# Substitutions in a minibinder against an EthD domain-containing protein

The starting design is a helical, 83-residue minibinder that lies across helices, a loop and a strand of an EthD domain-containing protein from Helotiales. All structures and changes in binding described here are computational estimates, not measurements.

Target sequence: MAPTTVTFLYPVVPVTSKPFNFEYYLATHMPWVQKSWSKFGLQKWEVMKLDPVGGYTTELIMHWESLEAFRKALEEDSVDIMADIPNFSTVSPVQIWGDVVGGN

Starting binder sequence: DLSDEEYFRALLEAFDESINEKFTPELRDELSEELREAVERFYSPIWRQTMLGLFSSPEVFEKFIERLLEKMLEIFLEEKRKQ

This is the structural model for those sequences.
Amino acid sequence: MAPTTVTFLYPVVPVTSKPFNFEYYLATHMPWVQKSWSKFGLQKWEVMKLDPVGGYTTELIMHWESLEAFRKALEEDSVDIMADIPNFSTVSPVQIWGDVVGGN
Amino acid sequence: DLSDEEYFRALLEAFDESINEKFTPELRDELSEELREAVERFYSPIWRQTMLGLFSSPEVFEKFIERLLEKMLEIFLEEKRKQ
Repeated sequence: MAPTTVTFLYPVVPVTSKPFNFEYYLATHMPWVQKSWSKFGLQKWEVMKLDPVGGYTTELIMHWESLEAFRKALEEDSVDIMADIPNFSTVSPVQIWGDVVGGN
Repeated sequence: DLSDEEYFRALLEAFDESINEKFTPELRDELSEELREAVERFYSPIWRQTMLGLFSSPEVFEKFIERLLEKMLEIFLEEKRKQ
């Protein structure tokens, strides 16, 4: 099975909405994700503060053993993780994913 | 196909019935409307469509969505009770 990258992109929100809460995300949410999903094959994650000109403020990149590994984590241990999103974001992310087909 | 708006609306209607079973009449209409608006704004069609594509079957995805909405309702109502 090919290694897979799964990316969550959080869109720019109106100025009247709360901004993405990086402090909570990095101190609380992502340690949860790592603890819960490492057993399924989450290998590495990175969080970026993005330049908003592209329409997004926040990116999570996750490196998985395979897409099937991520699918299993979603199906078995994801409800609480996904229900936590309102504690750091006023919108749900866009998800994109794919097999690694090249790199260095 | 399970990515369409009709499926998601049917889940929200079933969820409204669960609210009606769990809570007093005084809270039902306000809570149902507030929850529906939040879910519709927060869980966008593109999010639902891509999440469906990640699950092994539509039935498994339906179960996930039902549990997620139930969890969100529990959190929402617990915060209302503390007020």

Binder F42, in helix 3, lies against the target segment from I85 to S92. In helix 4, binder W47, T50 and M51 gather around target Q95, while L54 reaches target F70, L74 and W97. Binder loop residues F55 and S56 meet target E75, and helix 5 follows the target from E75 to P86.

Each candidate is built from and compared with the reference, the best design so far, initially the starting design.

## F42R

Binder F42 rests against target I85, P86, T90, V91 and S92, and its backbone hydrogen-bonds to S92. Set against the reference, F42R shows far inferior predicted binding. The candidate cannot be placed reliably on the target, so its contacts are unknown. A long, charged side chain may be hard to accommodate along this uncharged segment.

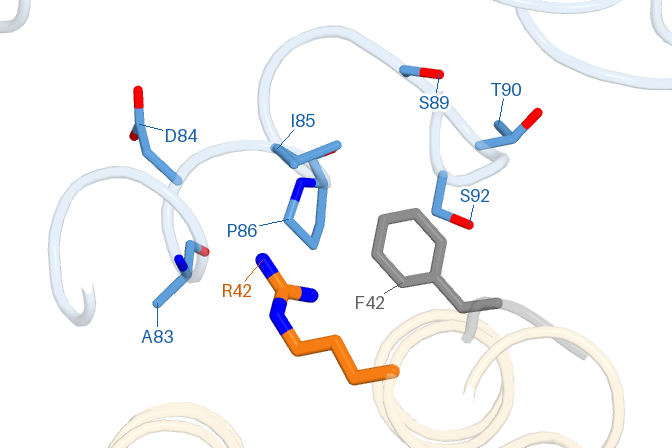
F42R is overlaid on the reference pose near target I85, P86, T90 and S92, with the old side chain gray, the new one orange and target residues blue. The close-ups each come from a single predicted structure, whose polar contacts are dashed; the description keeps to bonds found in a majority of the models.

## L54H

Binder L54 touches target F70, L74 and W97, with a backbone hydrogen bond to R71. For L54H, the predicted affinity improves, and this candidate becomes the reference.

Histidine keeps the hydrophobic neighbors, adds packing against target R71 and hydrogen-bonds to R71 and Q95. Binder T50 now packs against Q95, while binder F42 loses target V91 and binder W47 loses target P93 and its bond to Q95. The imidazole ring probably suits this site because it offers both a flat packing face and polar edges.

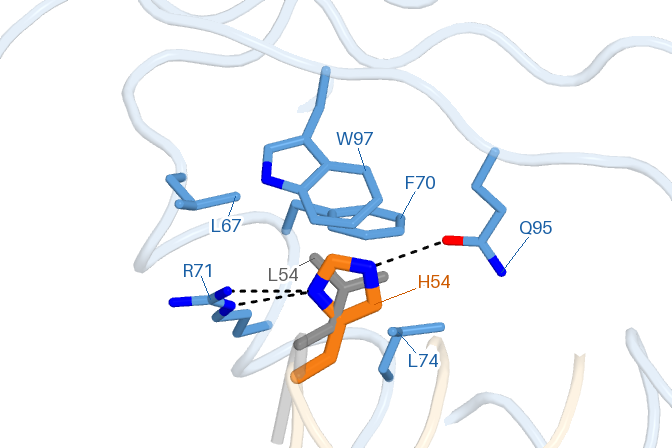
L54H is shown with target F70, R71, L74, Q95 and W97.

## T50L

Binder T50 sits against target Q95 and W97. Under T50L, computed affinity goes down. Leucine retains only W97, and binder W47 loses target S92, although binder R41 and I75 gain target T90 and A83, respectively. The smaller, polar threonine may fit better beside the amide of Q95.

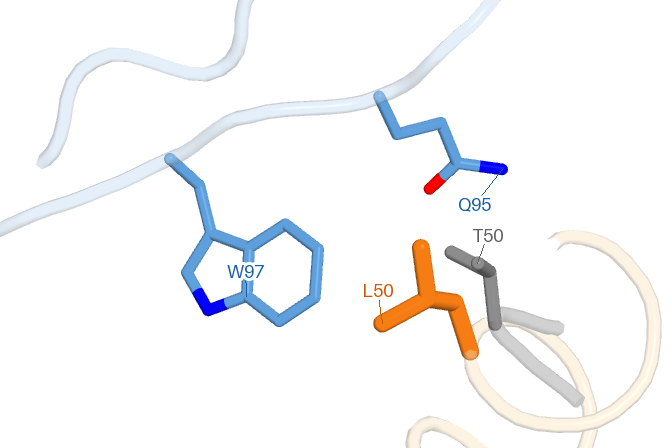
T50L is shown with target Q95 and W97.

## F42Q

In the current reference, binder F42 touches target I85 and hydrogen-bonds through its backbone to S92. With F42Q, modelled engagement with the target intensifies, and L54H/F42Q becomes the reference.

Glutamine lies against target P86 and T90 and hydrogen-bonds to the backbone of S89. The bond to S92 persists, joined by one between the two main chains, while binder M72 loses target A83. A neutral amide plausibly helps by pairing with the loop's backbone, which a phenyl ring cannot do in the same way.

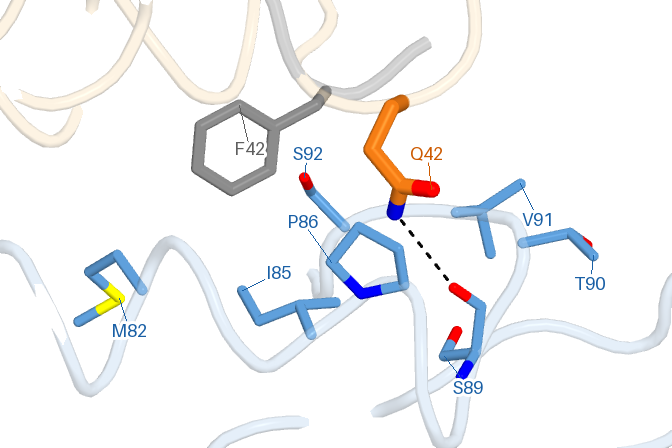
F42Q is shown with target I85, P86, S89, T90 and S92.

## L52I

Binder L52, in helix 4, has no persistent contact with the target. Grafting L52I onto the reference loosens its predicted grip. Isoleucine likewise makes no lasting contact, but binder Y43 loses its hydrogen bond to the backbone of target M82, and binder W47 parts from M82 too. Binder L68 gains target V79. The effect seems indirect, perhaps because a β-branched residue disturbs the helix or its packing.

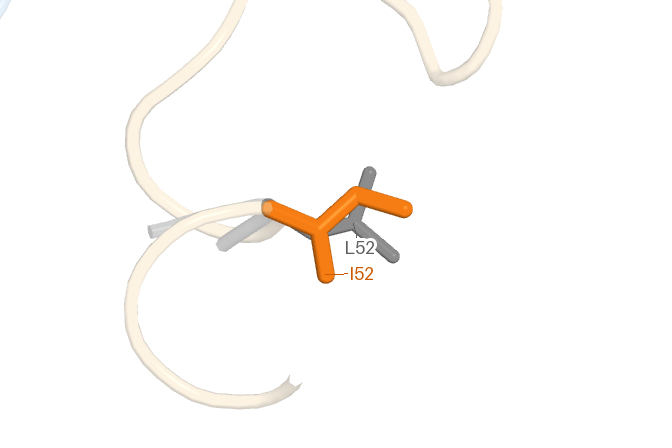
L52I is shown with no target residue near enough to draw.

## R67M

Binder R67, in helix 5, leans on target V79. Compared with the reference, R67M is far inferior in computed binding. Methionine still touches V79, and binder Q42 gains a hydrogen bond to the backbone of target V91, so the contacts do not explain the loss.

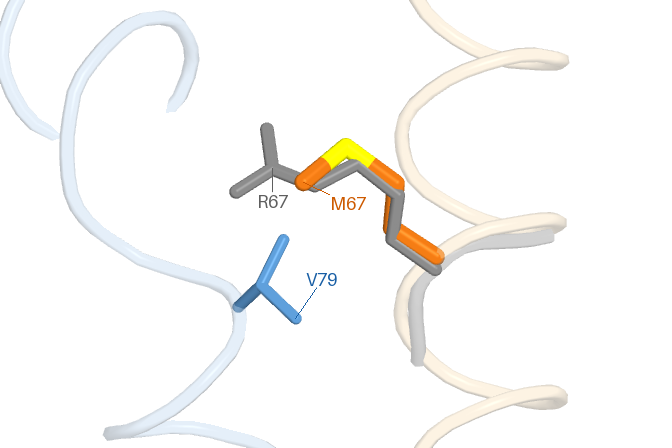
R67M is shown beside target V79.

## W47M

Binder W47, in helix 4, lies against target M82 and S92. For W47M, the predicted affinity declines sharply. No reliable bound arrangement emerges. A flexible methionine may be unable to replace the broad, rigid surface of the indole, although both are hydrophobic.

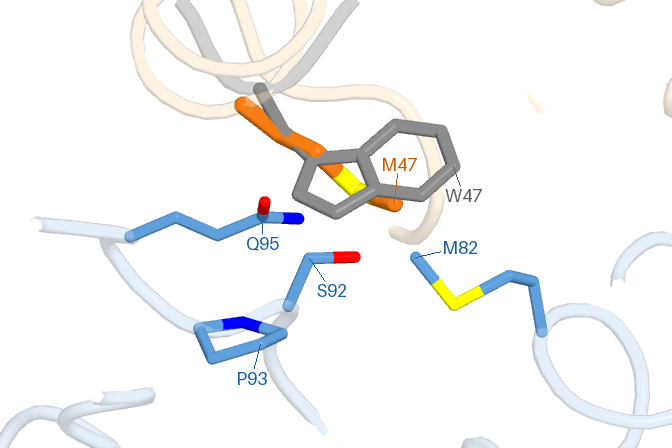
W47M is shown with target M82, S92, P93 and Q95.

## W47H

Histidine replaces the same binder tryptophan, which touches target M82 and S92. Under W47H, expected affinity goes down steeply. The binder's placement is again too uncertain to assign contacts. Aromatic character alone appears insufficient when the ring is small and polar.

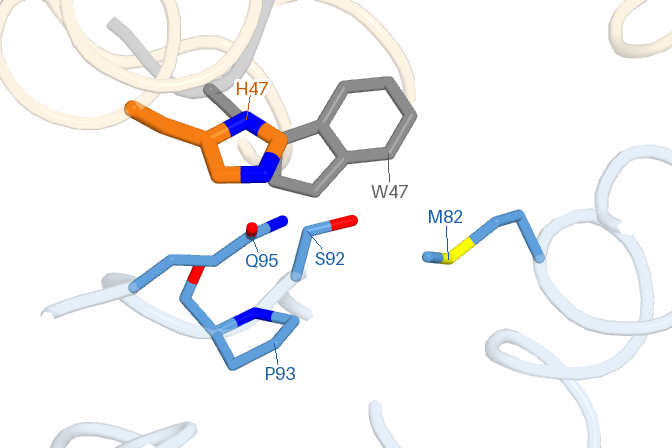
W47H is shown with target M82, S92, P93 and Q95.

## W47F

This substitution puts a phenyl ring where the binder's indole meets target M82 and S92. The W47F candidate's modelled engagement fades, though less than with methionine or histidine. Phenylalanine keeps S92 but loses M82. The series suggests that a large, mostly nonpolar aromatic surface matters here, and that phenylalanine supplies only part of it.

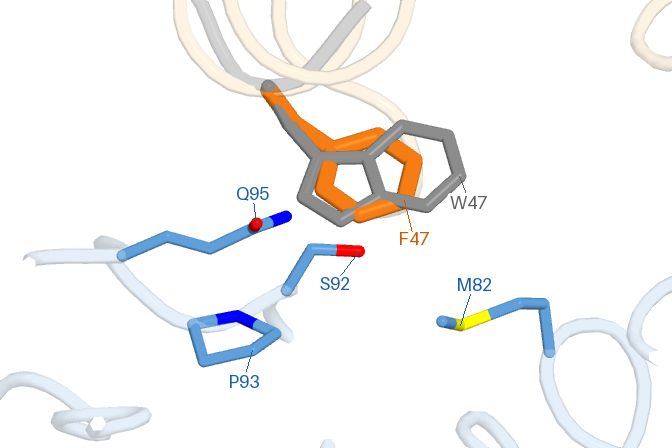
W47F is shown with target M82, S92, P93 and Q95.

## H54D

Binder H54 nestles among target F70, R71, L74 and W97 and hydrogen-bonds to R71 and Q95. Introducing H54D into the reference greatly loosens its predicted grip.

Aspartate holds no persistent target contact. Binder Q42 loses its main-chain pairing with target S92, and binder Y43 and T50 lose target M82 and W97, respectively. New contacts form at binder W47 and K63, suggesting a shifted pose. A short carboxylate is probably costly to bury among hydrophobic residues, even with R71 nearby.

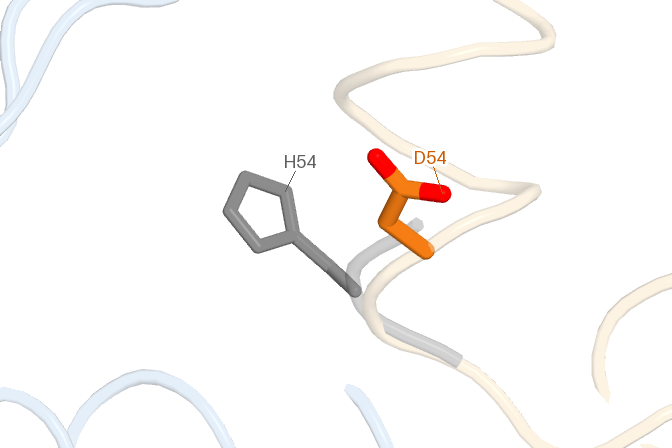
H54D is shown with the old binder overlaid on the new pose and no target residue near enough to draw.

## H54M

Methionine replaces binder H54, the ring that packs among target F70, L74 and W97 and bonds to R71 and Q95. Set against the reference, H54M is predicted to bind far more weakly.

Methionine touches target F70, L74, Q95 and W97, and its backbone bonds to R71, but the side-chain hydrogen bonds are gone. Added packing by binder W47, M51 and M72 does not compensate. As with the original leucine, hydrophobic contact alone seems to offer less than histidine's mix of packing and polar bonding.

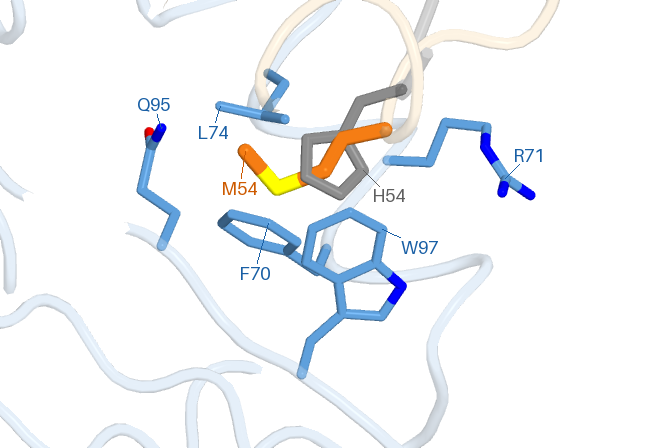
H54M is shown with target F70, R71, L74, Q95 and W97.

## R67N

A short, neutral amide replaces binder R67, whose partner is target V79. For R67N, the computed affinity holds about steady, and the reference keeps arginine. Asparagine also touches V79. Neither length nor positive charge appears essential, and the contrast with methionine may reflect a preference for polarity.

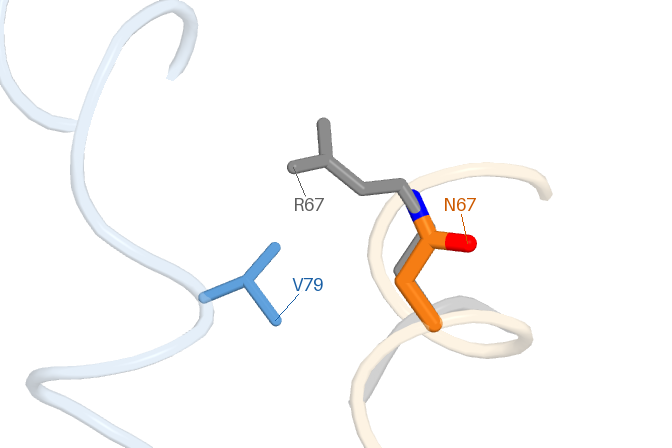
R67N is shown beside target V79.

## F55Y

Binder F55, in the loop after helix 4, rests on target L74 and E75. Under F55Y, predicted affinity drops markedly. Tyrosine keeps both contacts and adds a hydrogen bond to the backbone of L74, while binder W47 loses target M82. Accommodating the hydroxyl may disturb nearby packing, or removing its water may cost more than the bond returns.

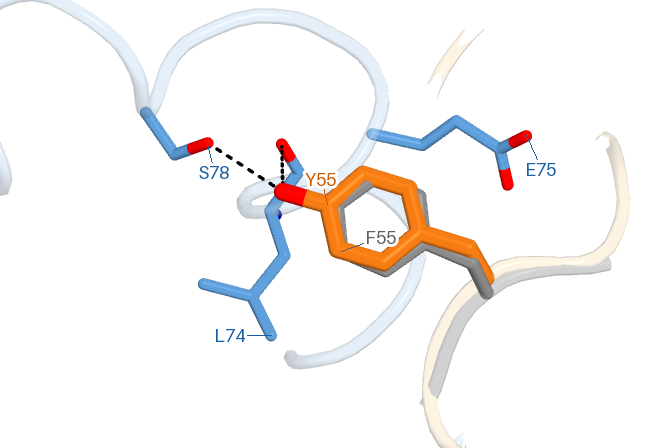
F55Y is shown with target L74, E75 and S78.

## R67T

Threonine takes the place of binder R67 against target V79. The R67T candidate's engagement is expected to weaken. The V79 contact survives and binder L68 joins it, but binder Y43 and W47 lose target M82, and binder Q42 loses its main-chain pairing with target S92. Although polar, threonine is β-branched, unlike arginine and asparagine, and may unsettle helix 5.

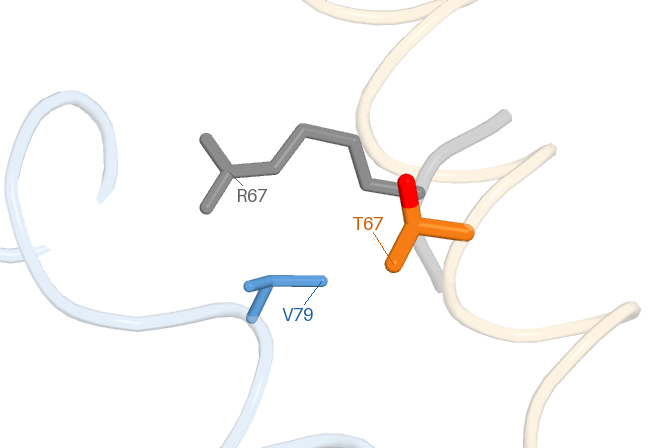
R67T is shown beside target V79.

## F55V

Valine replaces the binder F55 ring that covers target L74 and E75. Grafting F55V onto the reference substantially loosens its modelled grip.

Valine only grazes those residues. Binder Y43 and L68 lose target M82, and binder Q42 loses its main-chain pairing with target S92, while new contacts appear at binder Q42, W47 and S57. Valine is probably too short; together with tyrosine, it suggests a site suited to an unsubstituted phenyl ring.

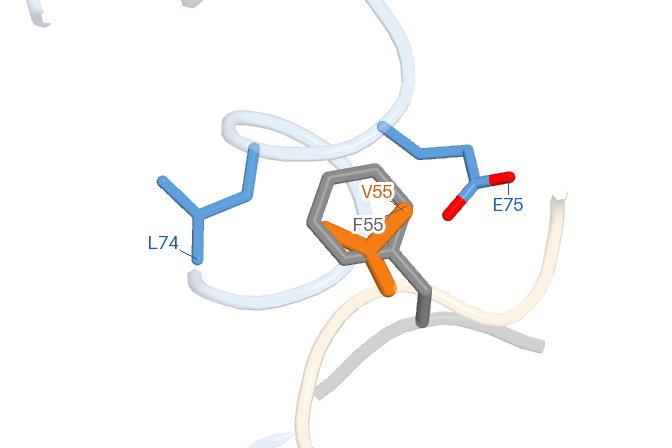
F55V is shown with target L74 and E75.

## R41Y

Binder R41, in helix 3, only brushes target T90 and V91. Beside the reference, R41Y shows far inferior computed binding. Tyrosine packs against T90 and hydrogen-bonds to target S17, and binder Q42 gains contacts with V91. However, binder W47 loses target M82 and binder H54 loses target R71. The gains at the edge may draw the binder away from more valuable interactions.

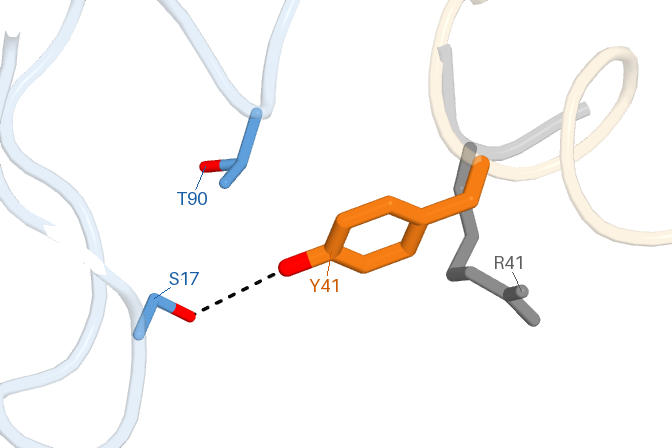
R41Y is shown with target S17 and T90.

## Q42E

Binder Q42 lies against target P86 and T90 and hydrogen-bonds to S89 and S92. For Q42E, the predicted affinity declines steeply. Glutamate makes only glancing contact with this segment, although binder S44 gains a hydrogen bond to S92. The carboxylate resembles the amide in shape but cannot donate a hydrogen bond. Taken with arginine, it suggests that either charge is poorly tolerated here.

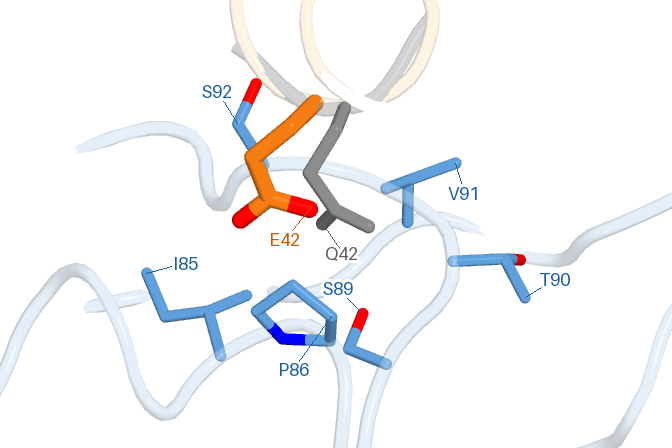
Q42E is shown with target I85, P86, S89, T90, V91 and S92.

## F42Q/L54H and the target's preferences

The best design overall carries F42Q/L54H. It is predicted to bind far better than the starting design, and its interface is modelled with confidence.

Final binder sequence: DLSDEEYFRALLEAFDESINEKFTPELRDELSEELREAVERQYSPIWRQTMLGHFSSPEVFEKFIERLLEKMLEIFLEEKRKQ

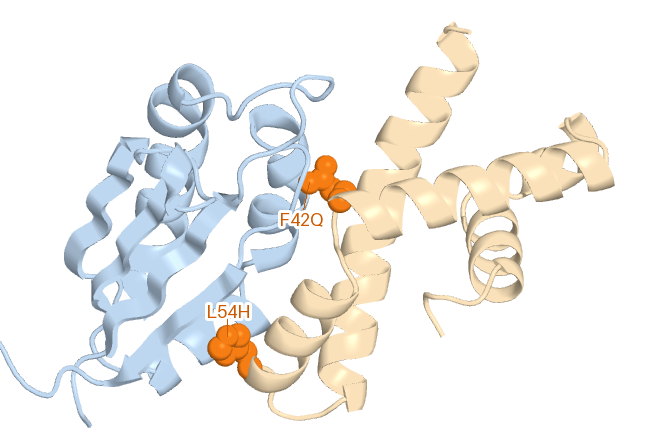
The final complex shows the target in pale blue and the binder in pale orange, with the F42Q/L54H side chains as orange spheres.

The predictions favor side chains that both pack and hydrogen-bond at binder positions 42 and 54: glutamine along the target's S89–S92 loop, and histidine among target F70, R71, L74, Q95 and W97. They also favor large aromatics, with tryptophan at binder position 47 against target M82 and S92, and phenylalanine at 55 against target L74 and E75. Small, polar threonine is preferred to leucine at binder position 50, while arginine or asparagine serves at 67. Binder F64, L68 and K71, the last forming a salt bridge with target D80, also line the modelled interface, but their preferences are untested.

In the binder, the predictions disfavor charge at 42, aspartate or purely hydrophobic residues at 54, smaller side chains at 47, valine at 55, tyrosine at 41 or 55, isoleucine at 52, and methionine or threonine at 67. They tend to favor keeping the existing contacts with target M82, R71 and S92 over gaining new ones at their expense.